# Reading an antibody interface with a Microbacterium helix-turn-helix protein

The starting design was an antibody Fv set against a helix-turn-helix domain containing protein from Microbacterium.

Target sequence: MDVKQVALPRATIQALIDGYHAGESTYRLAERFGILRNTVRDALRRHGVAVSGAKVQLLSEDDKAEIRERRQLGETIAALAYDFAVSPITIRRALR

Starting design: VH: QVQLQESGPGLVAPSQSLSITCTVSGFSLTDIRLNWVRQPPGKGLEWLGMIRHNDITNYNSALKSRLSISKDNSKSQVFLKMNSLHTDDTARYYCARPDSLRRIYWGQGTTVTVSS VL: DIVLTQSPASLSASVGETVTITCRASGNIKNRLAWYQQKQGKSPQLLVYYANKLADGVPSRFSGSGSGTQYSLKINSLQPDDFGSYYCQHTSPISTFGGGTKLEIK

Here is the predicted structure of the unmutated complex.
Amino acid sequence: MDVKQVALPRATIQALIDGYHAGESTYRLAERFGILRNTVRDALRRHGVAVSGAKVQLLSEDDKAEIRERRQLGETIAALAYDFAVSPITIRRALR
Amino acid sequence: QVQLQESGPGLVAPSQSLSITCTVSGFSLTDIRLNWVRQPPGKGLEWLGMIRHNDITNYNSALKSRLSISKDNSKSQVFLKMNSLHTDDTARYYCARPDSLRRIYWGQGTTVTVSS
Amino acid sequence: DIVLTQSPASLSASVGETVTITCRASGNIKNRLAWYQQKQGKSPQLLVYYANKLADGVPSRFSGSGSGTQYSLKINSLQPDDFGSYYCQHTSPISTFGGGTKLEIK
Repeated sequence: MDVKQVALPRATIQALIDGYHAGESTYRLAERFGILRNTVRDALRRHGVAVSGAKVQLLSEDDKAEIRERRQLGETIAALAYDFAVSPITIRRALR
Repeated sequence: QVQLQESGPGLVAPSQSLSITCTVSGFSLTDIRLNWVRQPPGKGLEWLGMIRHNDITNYNSALKSRLSISKDNSKSQVFLKMNSLHTDDTARYYCARPDSLRRIYWGQGTTVTVSS
Repeated sequence: DIVLTQSPASLSASVGETVTITCRASGNIKNRLAWYQQKQGKSPQLLVYYANKLADGVPSRFSGSGSGTQYSLKINSLQPDDFGSYYCQHTSPISTFGGGTKLEIK
């Protein structure tokens, strides 16, 4: 355990493990439990679960292309943020 | 060339579970979104759900309690699972990738028959 | 979930005629509506996106129109190759299809 961090409840750790083995990504688990993706990854690794170290972008290239098209067609940043499940800041960055 | 290929069990008994695999070639699953759509014989298209590159999913609300979509990035495979099958679940099942508003790639589809 | 009500369910028309298929949404879908053609035994093909934009390679005799909750697909100068089924679709984050329209050529 990283002694610099508040430990997750044991039930939460078990739910992360179960969800990951059932095929949920660390990003989905992070969203579902309201914690950082890195916290999920580190908790899983700390309990012996092999987790990919590759980072996954918040928006894919397909997402960014669609976001740009919908923005040019007049959709708001708020509507895009809702539909893609990201912050408005993330949408603004994709539009730059 | 983007290719999407569905594979499934063909025939399944009622009350059992359906598992269908969409194999994607030409792209990494970290770059795409993938949708599942079905079509009963002689009937219309029905959207089932979608999975994003980061595993966020959305489901048809009427079917959500019976559906699960997941993927394995290393195998380039997306999975559809449906529990508690009824004969009404007999359909051709498609995976589809919309890569922009103006372009969508479809698989050929695989037929699943739910019968005793 | 948005419900799309498509009409008519079936339609017979002659080559050269103009036909219109309608799609009504249960709420404002802000032009996020697509039209598909499906020929028997084939996967659906995109015709129109964002209510009124023609997909690449689609003949200009196809056109989409509408806004808000009311949308239409118009086919001018009907050709024998236009036989098949037509579907409207709303996308994101939950998607739905209309019930379909079967177009039969007399």

All structures and binding effects here were predicted by a model, and experiments might show otherwise. Numbering runs sequentially along each chain. Antibody residues are marked heavy or light, and unmarked residues belong to the target.

The Fv sat on a largely acidic, helical surface. Heavy Arg33 formed salt bridges with Asp63 and Glu66, and heavy Arg97 with Asp62. Heavy Leu101 lay against Glu66, Glu69 and Arg70, its backbone hydrogen-bonded to Glu69. Heavy Arg52 bonded to the Asp83 backbone and leaned on Phe84, while heavy His53 bonded to the Gln57 backbone and covered Leu59 and Ser60.

Light Arg32 paired with Glu75 and Asp83, close to the like charge of Arg70. Light Tyr50 rested on Leu73 and hydrogen-bonded to Glu75, and light Ser92 bonded to Asp83. Each mutant was made from, and compared with, the best design so far, called the template.

## 1. Heavy Ile32 to Leu, Ser100 to Pro and Leu101 to Phe

With these substitutions in place, predicted binding was weaker than for the template. The mutant could not be placed reliably, so its contacts were unknown. Proline may have constrained heavy CDR3, or phenylalanine may have fitted poorly where leucine had met Glu66, Glu69 and Arg70.

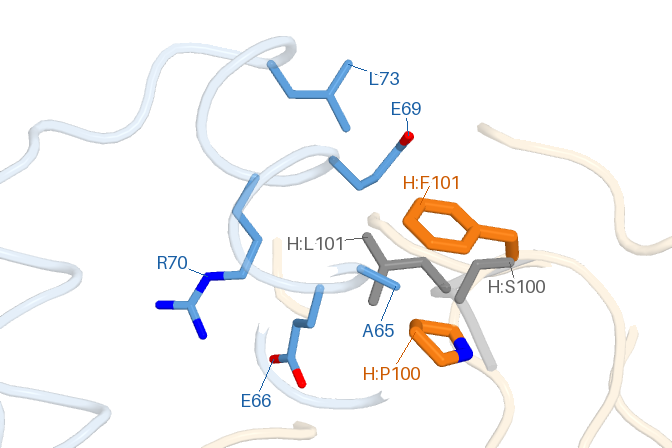
Heavy Leu101 to Phe and Ser100 to Pro, with old side chains gray, new ones orange, and target residues including Glu66, Glu69 and Arg70 blue. The close-ups each come from a single predicted structure, whose polar contacts are dashed; the text follows the consensus of the predictions, so the two can differ.

## 2. Heavy Asp55 to Asn; light Lys53 to Ala, Ser92 to Arg and Pro93 to Arg

This mutant was predicted to keep the template's affinity and was not adopted. Light Arg92 replaced a hydrogen bond to Asp83 with a salt bridge, and light Arg93 bonded to the Tyr82 backbone. However, light Arg92 also approached positive Arg70, and light Tyr50 lost its bond to Glu75, so gains and costs may have cancelled.

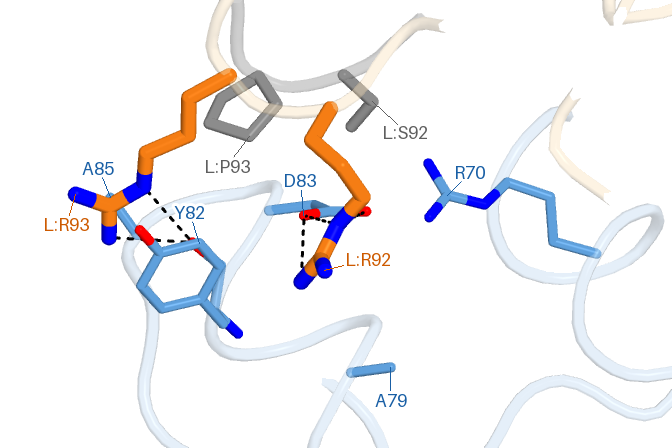
Light Ser92 to Arg and Pro93 to Arg, with target Arg70, Tyr82 and Asp83.

## 3. Heavy Ile32 to Tyr

Once this substitution was made, modelled recognition of the target improved, and the mutant became the template. Isoleucine had only grazed Ser60 and Asp62, whereas the broader ring settled against Asp62. Heavy Arg33 took over the Asp62 salt bridge from heavy Arg97. Heavy His53 gained a hydrogen bond to the Ser60 backbone, and the heavy Ser100 backbone gained one to Asp62, although heavy Leu101 lost its bond to Glu69. Tyrosine seemed to help by reseating the surrounding loops.

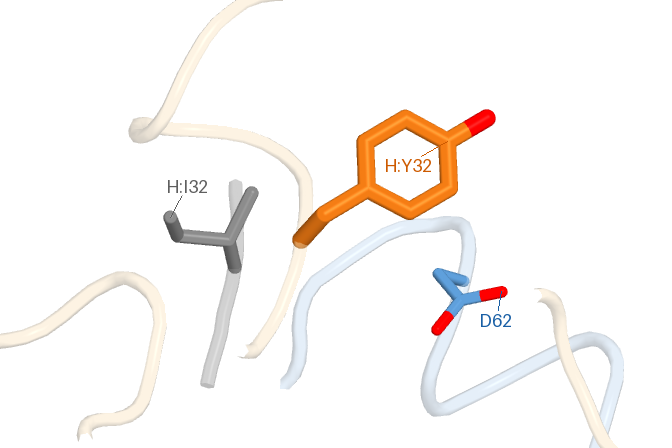
Heavy Ile32 to Tyr, with target Asp62.

## 4. Heavy Ser100 to Gly

In predicted binding, glycine left the antibody on par with the template, which was retained. Serine's contact with Glu66 vanished, but the backbone hydrogen bond to Asp62 survived, suggesting that the main chain did the useful work here.

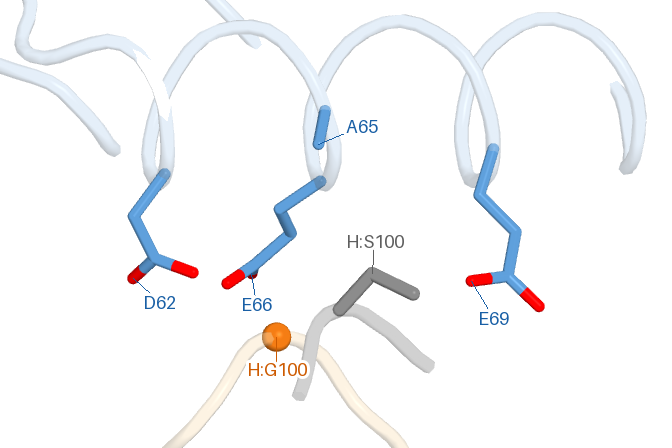
Heavy Ser100 to Gly, with target Asp62 and Glu66.

## 5. Heavy Asp31 to Ser and Ser100 to Gly; light Arg32 to Lys

With these substitutions, computed binding was about the same, and the template stood. Both heavy positions bonded through their backbones, to Ser60 and Asp62 respectively, which probably explained their tolerance. Light Lys32 kept the Asp83 salt bridge but lost contact with Glu75.

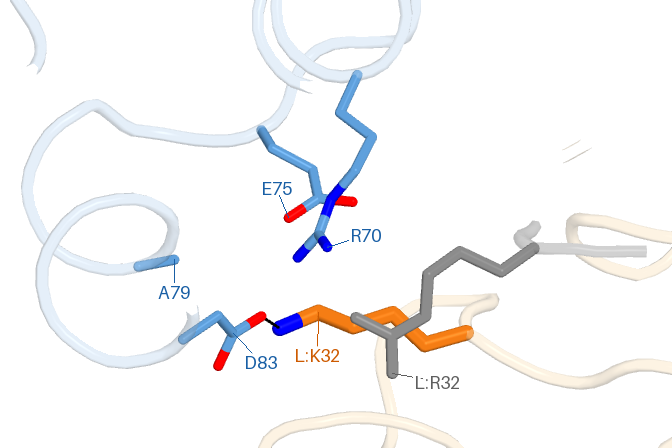
Light Arg32 to Lys, with target Arg70, Glu75 and Asp83.

## 6. Heavy Arg102 to Gly

The glycine mutant was expected to match the template's affinity and was set aside. Arginine had merely brushed Glu69, so there was little to lose directly. Nearby changes may have balanced: heavy Leu101 left Glu66 and Glu69, and heavy Arg33 left Asp62, while heavy Ser100 gained a bond to Asp62 and the light chain added contacts with Glu69 and Arg70.

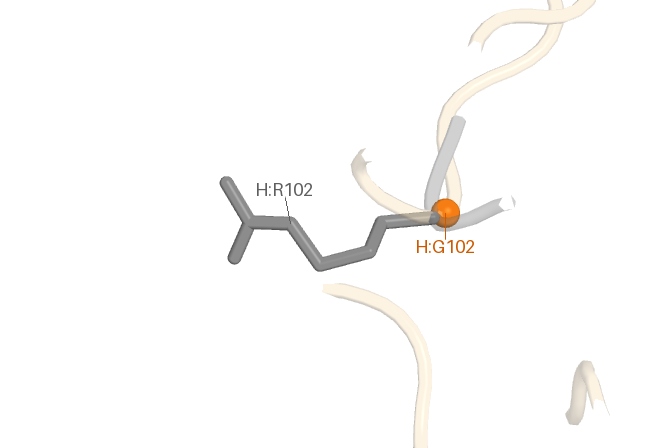
Heavy Arg102 to Gly, with the old binder laid onto the new pose and no target residue near enough to draw.

## 7. Heavy Asp31 to Gly and Ser100 to Pro; light Tyr49 to Trp and Tyr50 to Phe

When these substitutions were made, predicted recognition deteriorated sharply. No dependable arrangement emerged, leaving only chemical inference. Phenylalanine lacks the hydroxyl with which light Tyr50 could bond to Glu75. Proline lacks a backbone amide hydrogen and might have broken the bond from heavy position 100 to Asp62. It had also featured in mutant 1, but was never tested alone.

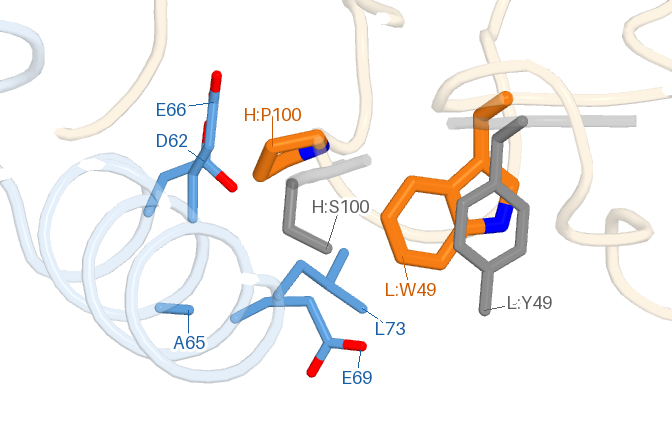
Heavy Ser100 to Pro and light Tyr49 to Trp, with target Asp62, Glu69 and Leu73.

## 8. Heavy Tyr32 to Lys, Pro98 to Tyr and Ser100 to Tyr; light Tyr50 to Ala

In modelled binding, this combination was inferior to the template. Heavy Lys32 formed a salt bridge with Asp62 as heavy Arg33 lost its own. Heavy Tyr100 spread across Ala65, Glu66 and Glu69 but gave up the backbone bond to Asp62, and light Ala50 no longer reached Leu73 or Glu75. The new contacts apparently failed to repay these losses.

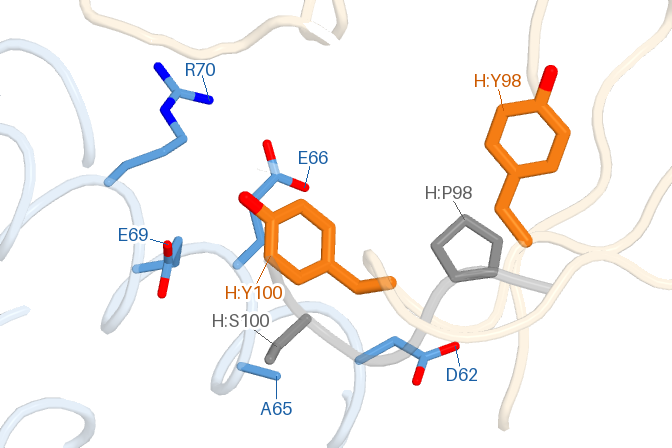
Heavy Ser100 to Tyr and Pro98 to Tyr, with target Asp62, Ala65, Glu66 and Glu69.

## 9. Heavy Asn54 to Val and Asp99 to Ser; light Arg32 to Lys

With these in place, predicted binding was stronger, and all three entered the template. Heavy Asp99 had held a negative charge beside Asp62, whereas serine offered a hydrogen bond. Relief of that repulsion was a plausible cause, though it was not isolated. Heavy Val54 stayed peripheral, and light Lys32 preserved the salt bridges to Glu75 and Asp83. Elsewhere, light Tyr49 bonded to Glu69, and heavy Arg52 switched from the Asp83 backbone to that of Phe84.

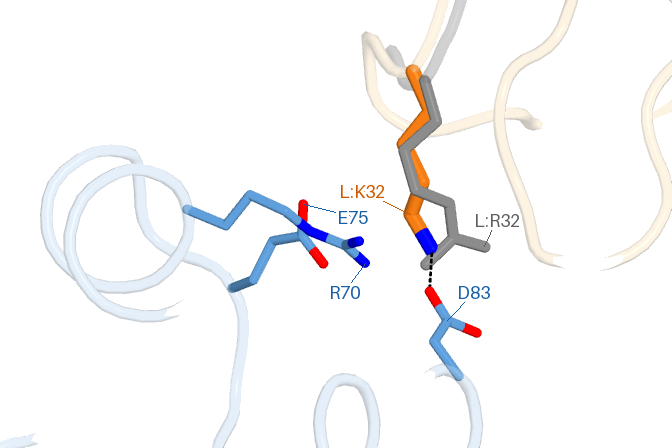
Light Arg32 to Lys, with target Arg70, Glu75 and Asp83.

## 10. Heavy Ile56 to Arg and Ser100 to Met; light Lys32 to Arg and Tyr50 to Leu

This mutant was predicted to lose affinity. Heavy Met100 added contact with Glu61, Asp62 and Ala65, and heavy Arg56 reached Ala85, but the antibody shifted on the target. Light Leu50 could not bond to Glu75, light Arg32 missed Asp83, and heavy Ser99 lost its bond to Asp62. Extra surface contact seemed a poor exchange for these polar interactions.

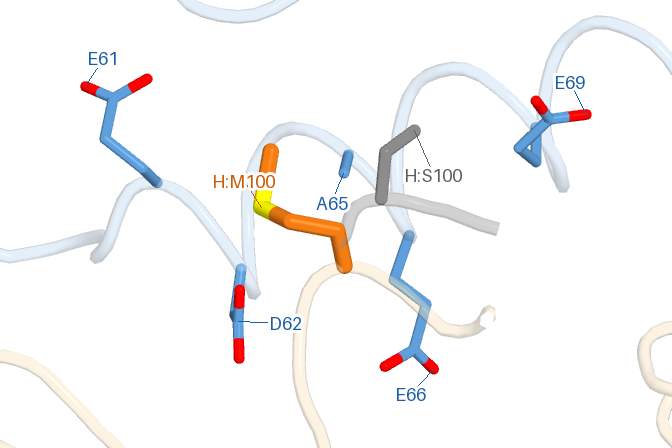
Heavy Ser100 to Met, with target Glu61, Asp62 and Ala65.

## 11. Heavy Arg52 to Tyr, Ser99 to Asp, Leu101 to Ser and Arg102 to Leu

After these substitutions, computed recognition deteriorated greatly. The new contacts could not be established. In the template, heavy Arg52 had paired with Asp63 and held Phe84, and heavy Leu101 had covered the helix. Shrinking that leucine, removing arginines and restoring an aspartate could each have hurt against an acidic surface.

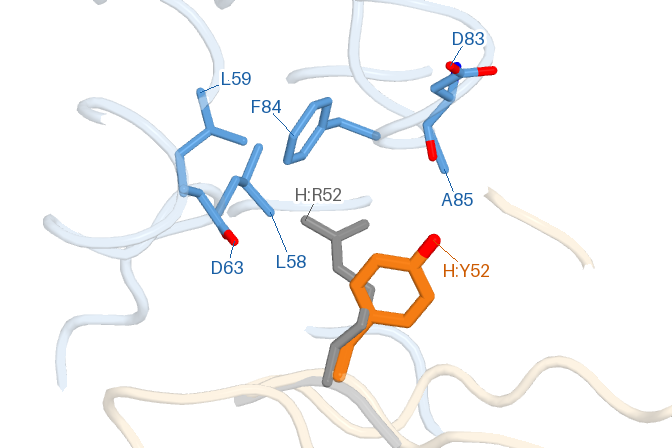
Heavy Arg52 to Tyr, with the mutant laid onto the earlier pose beside target Asp63, Asp83 and Phe84.

## 12. Heavy Asp31 to Ser

For binding the target, serine was predicted to be on par with the template and was not kept. The hydrogen bond to Ser60 persisted, as suited an interaction made through the backbone. Elsewhere, heavy Ile56 came against Arg28, while light Lys32 lost its salt bridge to Glu75.

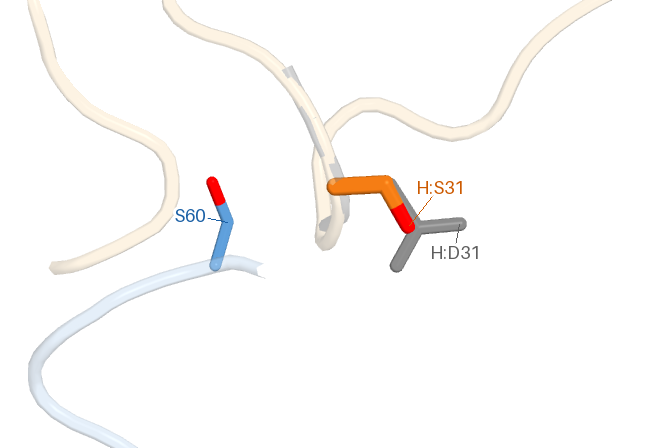
Heavy Asp31 to Ser, with target Ser60.

## 13. Heavy Arg33 to His

With histidine in place, modelled binding was far weaker than for the template. The salt bridges to Asp63 and Glu66 gave way to a hydrogen bond to Asp63, and a new pairing of heavy Asp55 with Arg28 did not compensate. Histidine is shorter and mostly neutral, so this lone substitution suggested that the site depended on arginine's reach and charge.

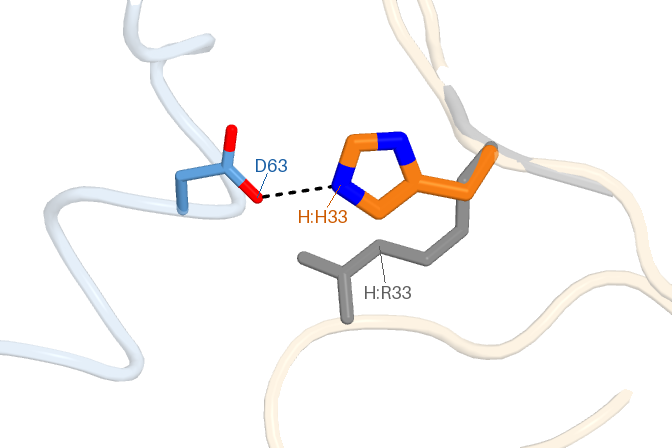
Heavy Arg33 to His beside target Asp63, with the old binder laid onto the new pose.

## 14. Heavy Arg52 to Lys, His53 to Tyr and Leu101 to Asn

This mutant was expected to lose much of its affinity. It had no trustworthy placement to explain why. Lysine kept the charge but lacked arginine's broad hydrogen-bonding group, tyrosine may have crowded the loop from Gln57 to Ser60, and asparagine removed a nonpolar surface facing the helix.

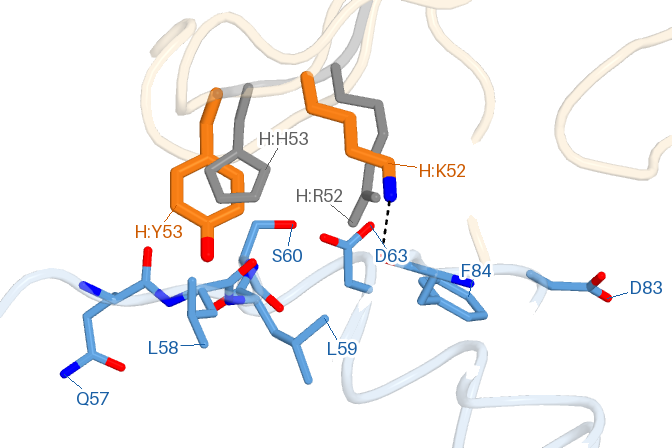
Heavy His53 to Tyr and Arg52 to Lys, with target Gln57, Ser60, Asp63 and Phe84.

## 15. Heavy Tyr32 to Arg

When arginine was introduced, predicted recognition deteriorated. It lay against Asp62, as tyrosine had, without forming a salt bridge. Meanwhile heavy Ser99 lost its bond to Asp62, heavy Arg52 its packing against Phe84, and light Lys32 its pairing with Glu75. The ring's shape seemed to matter more here than a complementary charge.

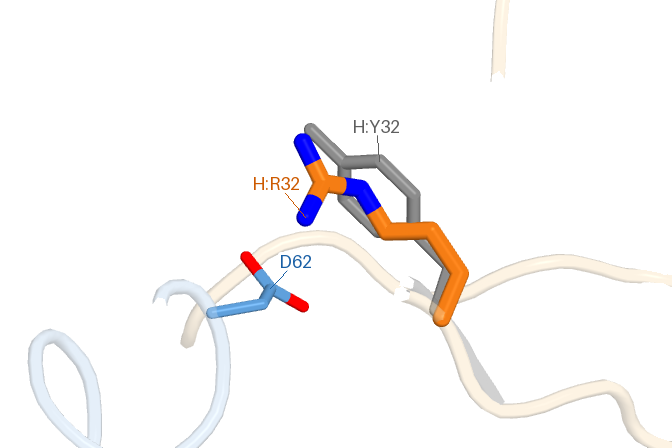
Heavy Tyr32 to Arg beside target Asp62, with the old binder laid onto the new pose.

## 16. Heavy Ser99 to Asp and Leu101 to Asn; light Tyr50 to Leu

In computed binding, this set was far inferior to the template. Heavy Asp99 again faced the like charge of Asp62. Heavy Asn101 traded broad contact along the helix for a hydrogen bond to Glu66, and light Leu50 touched Glu69, Arg70 and Leu73 but lost Glu75. Each was a plausible cost, and their shares could not be separated.

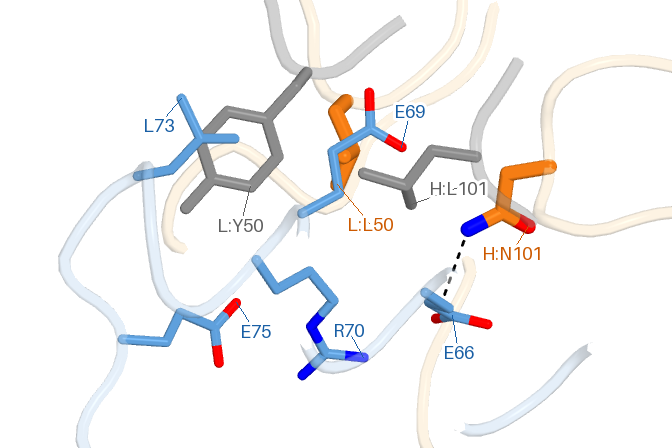
Light Tyr50 to Leu and heavy Leu101 to Asn, with target Glu66, Glu69, Arg70, Leu73 and Glu75.

## 17. Heavy Ser99 to Met

With methionine in place, predicted binding was about the same, and serine stayed. Methionine only skimmed Asp62, without a hydrogen bond. This suggested that avoiding a negative charge at heavy position 99 mattered more than making that bond.

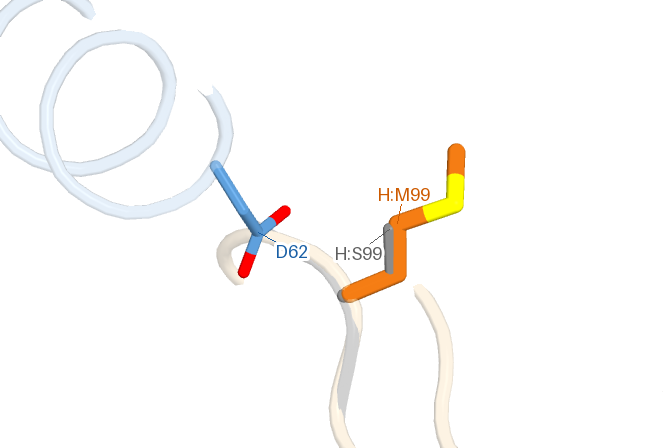
Heavy Ser99 to Met beside target Asp62, with the old binder laid onto the new pose.

## 18. Heavy Asp31 to Ser, Ser100 to Gly and Arg103 to Ser; light Ser92 to Gly

This mutant was predicted to gain affinity and became the template. Heavy Ser31 and Gly100 kept their backbone bonds, while heavy Ser103 and light Gly92 had no lasting contact with the target. Heavy Arg102 settled against Glu69, and heavy Ser99 lost its bond to Asp62. The first two substitutions had each been neutral alone, and the contacts did not clearly explain the gain.

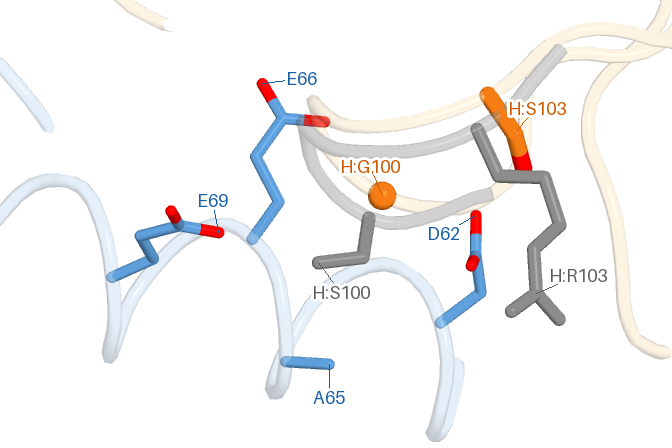
Heavy Ser100 to Gly and Arg103 to Ser, with target Asp62, Glu66 and Glu69.

## The resulting design and what the target wants

Mutant 18 was the best design overall, predicted to bind far better than the start, with moderate confidence in its modelled interface. It carried heavy Ser31, Tyr32, Val54, Ser99, Gly100 and Ser103, with light Lys32 and Gly92.

Final design: VH: QVQLQESGPGLVAPSQSLSITCTVSGFSLTSYRLNWVRQPPGKGLEWLGMIRHVDITNYNSALKSRLSISKDNSKSQVFLKMNSLHTDDTARYYCARPSGLRSIYWGQGTTVTVSS VL: DIVLTQSPASLSASVGETVTITCRASGNIKNKLAWYQQKQGKSPQLLVYYANKLADGVPSRFSGSGSGTQYSLKINSLQPDDFGSYYCQHTGPISTFGGGTKLEIK

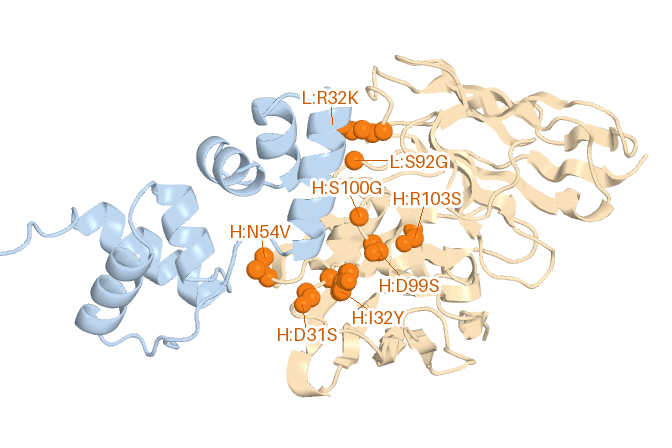
The whole final complex, with the target pale blue, the binder pale orange and side chains that differ from the start as orange spheres.

The predictions favored positive side chains placed where they could reach the target's carboxylates. The clearest case was heavy Arg33, against Asp63 and Glu66. The final interface also paired heavy Arg52 with Asp63, light Lys32 with Glu75 and Asp83, and heavy Arg102 with Glu69, although that last arginine had earlier been dispensable.

Around these charges, the predictions favored tyrosine at heavy position 32, against Asp62. They also supported keeping nonpolar heavy Leu101 on the helix, light Tyr50 on Leu73 and Glu75, and heavy His53 on the loop around Ser60, though these were only changed in combinations. Heavy positions 31 and 100 worked through their backbones, and small residues sufficed.

The predictions argued against histidine at heavy position 33 and arginine at heavy position 32. With less certainty, they disfavored aspartate at heavy position 99, proline or bulky residues at heavy position 100, and small polar residues at heavy position 101. Added charge or bulk was no reliable route to stronger predicted binding when established contacts were lost along the way.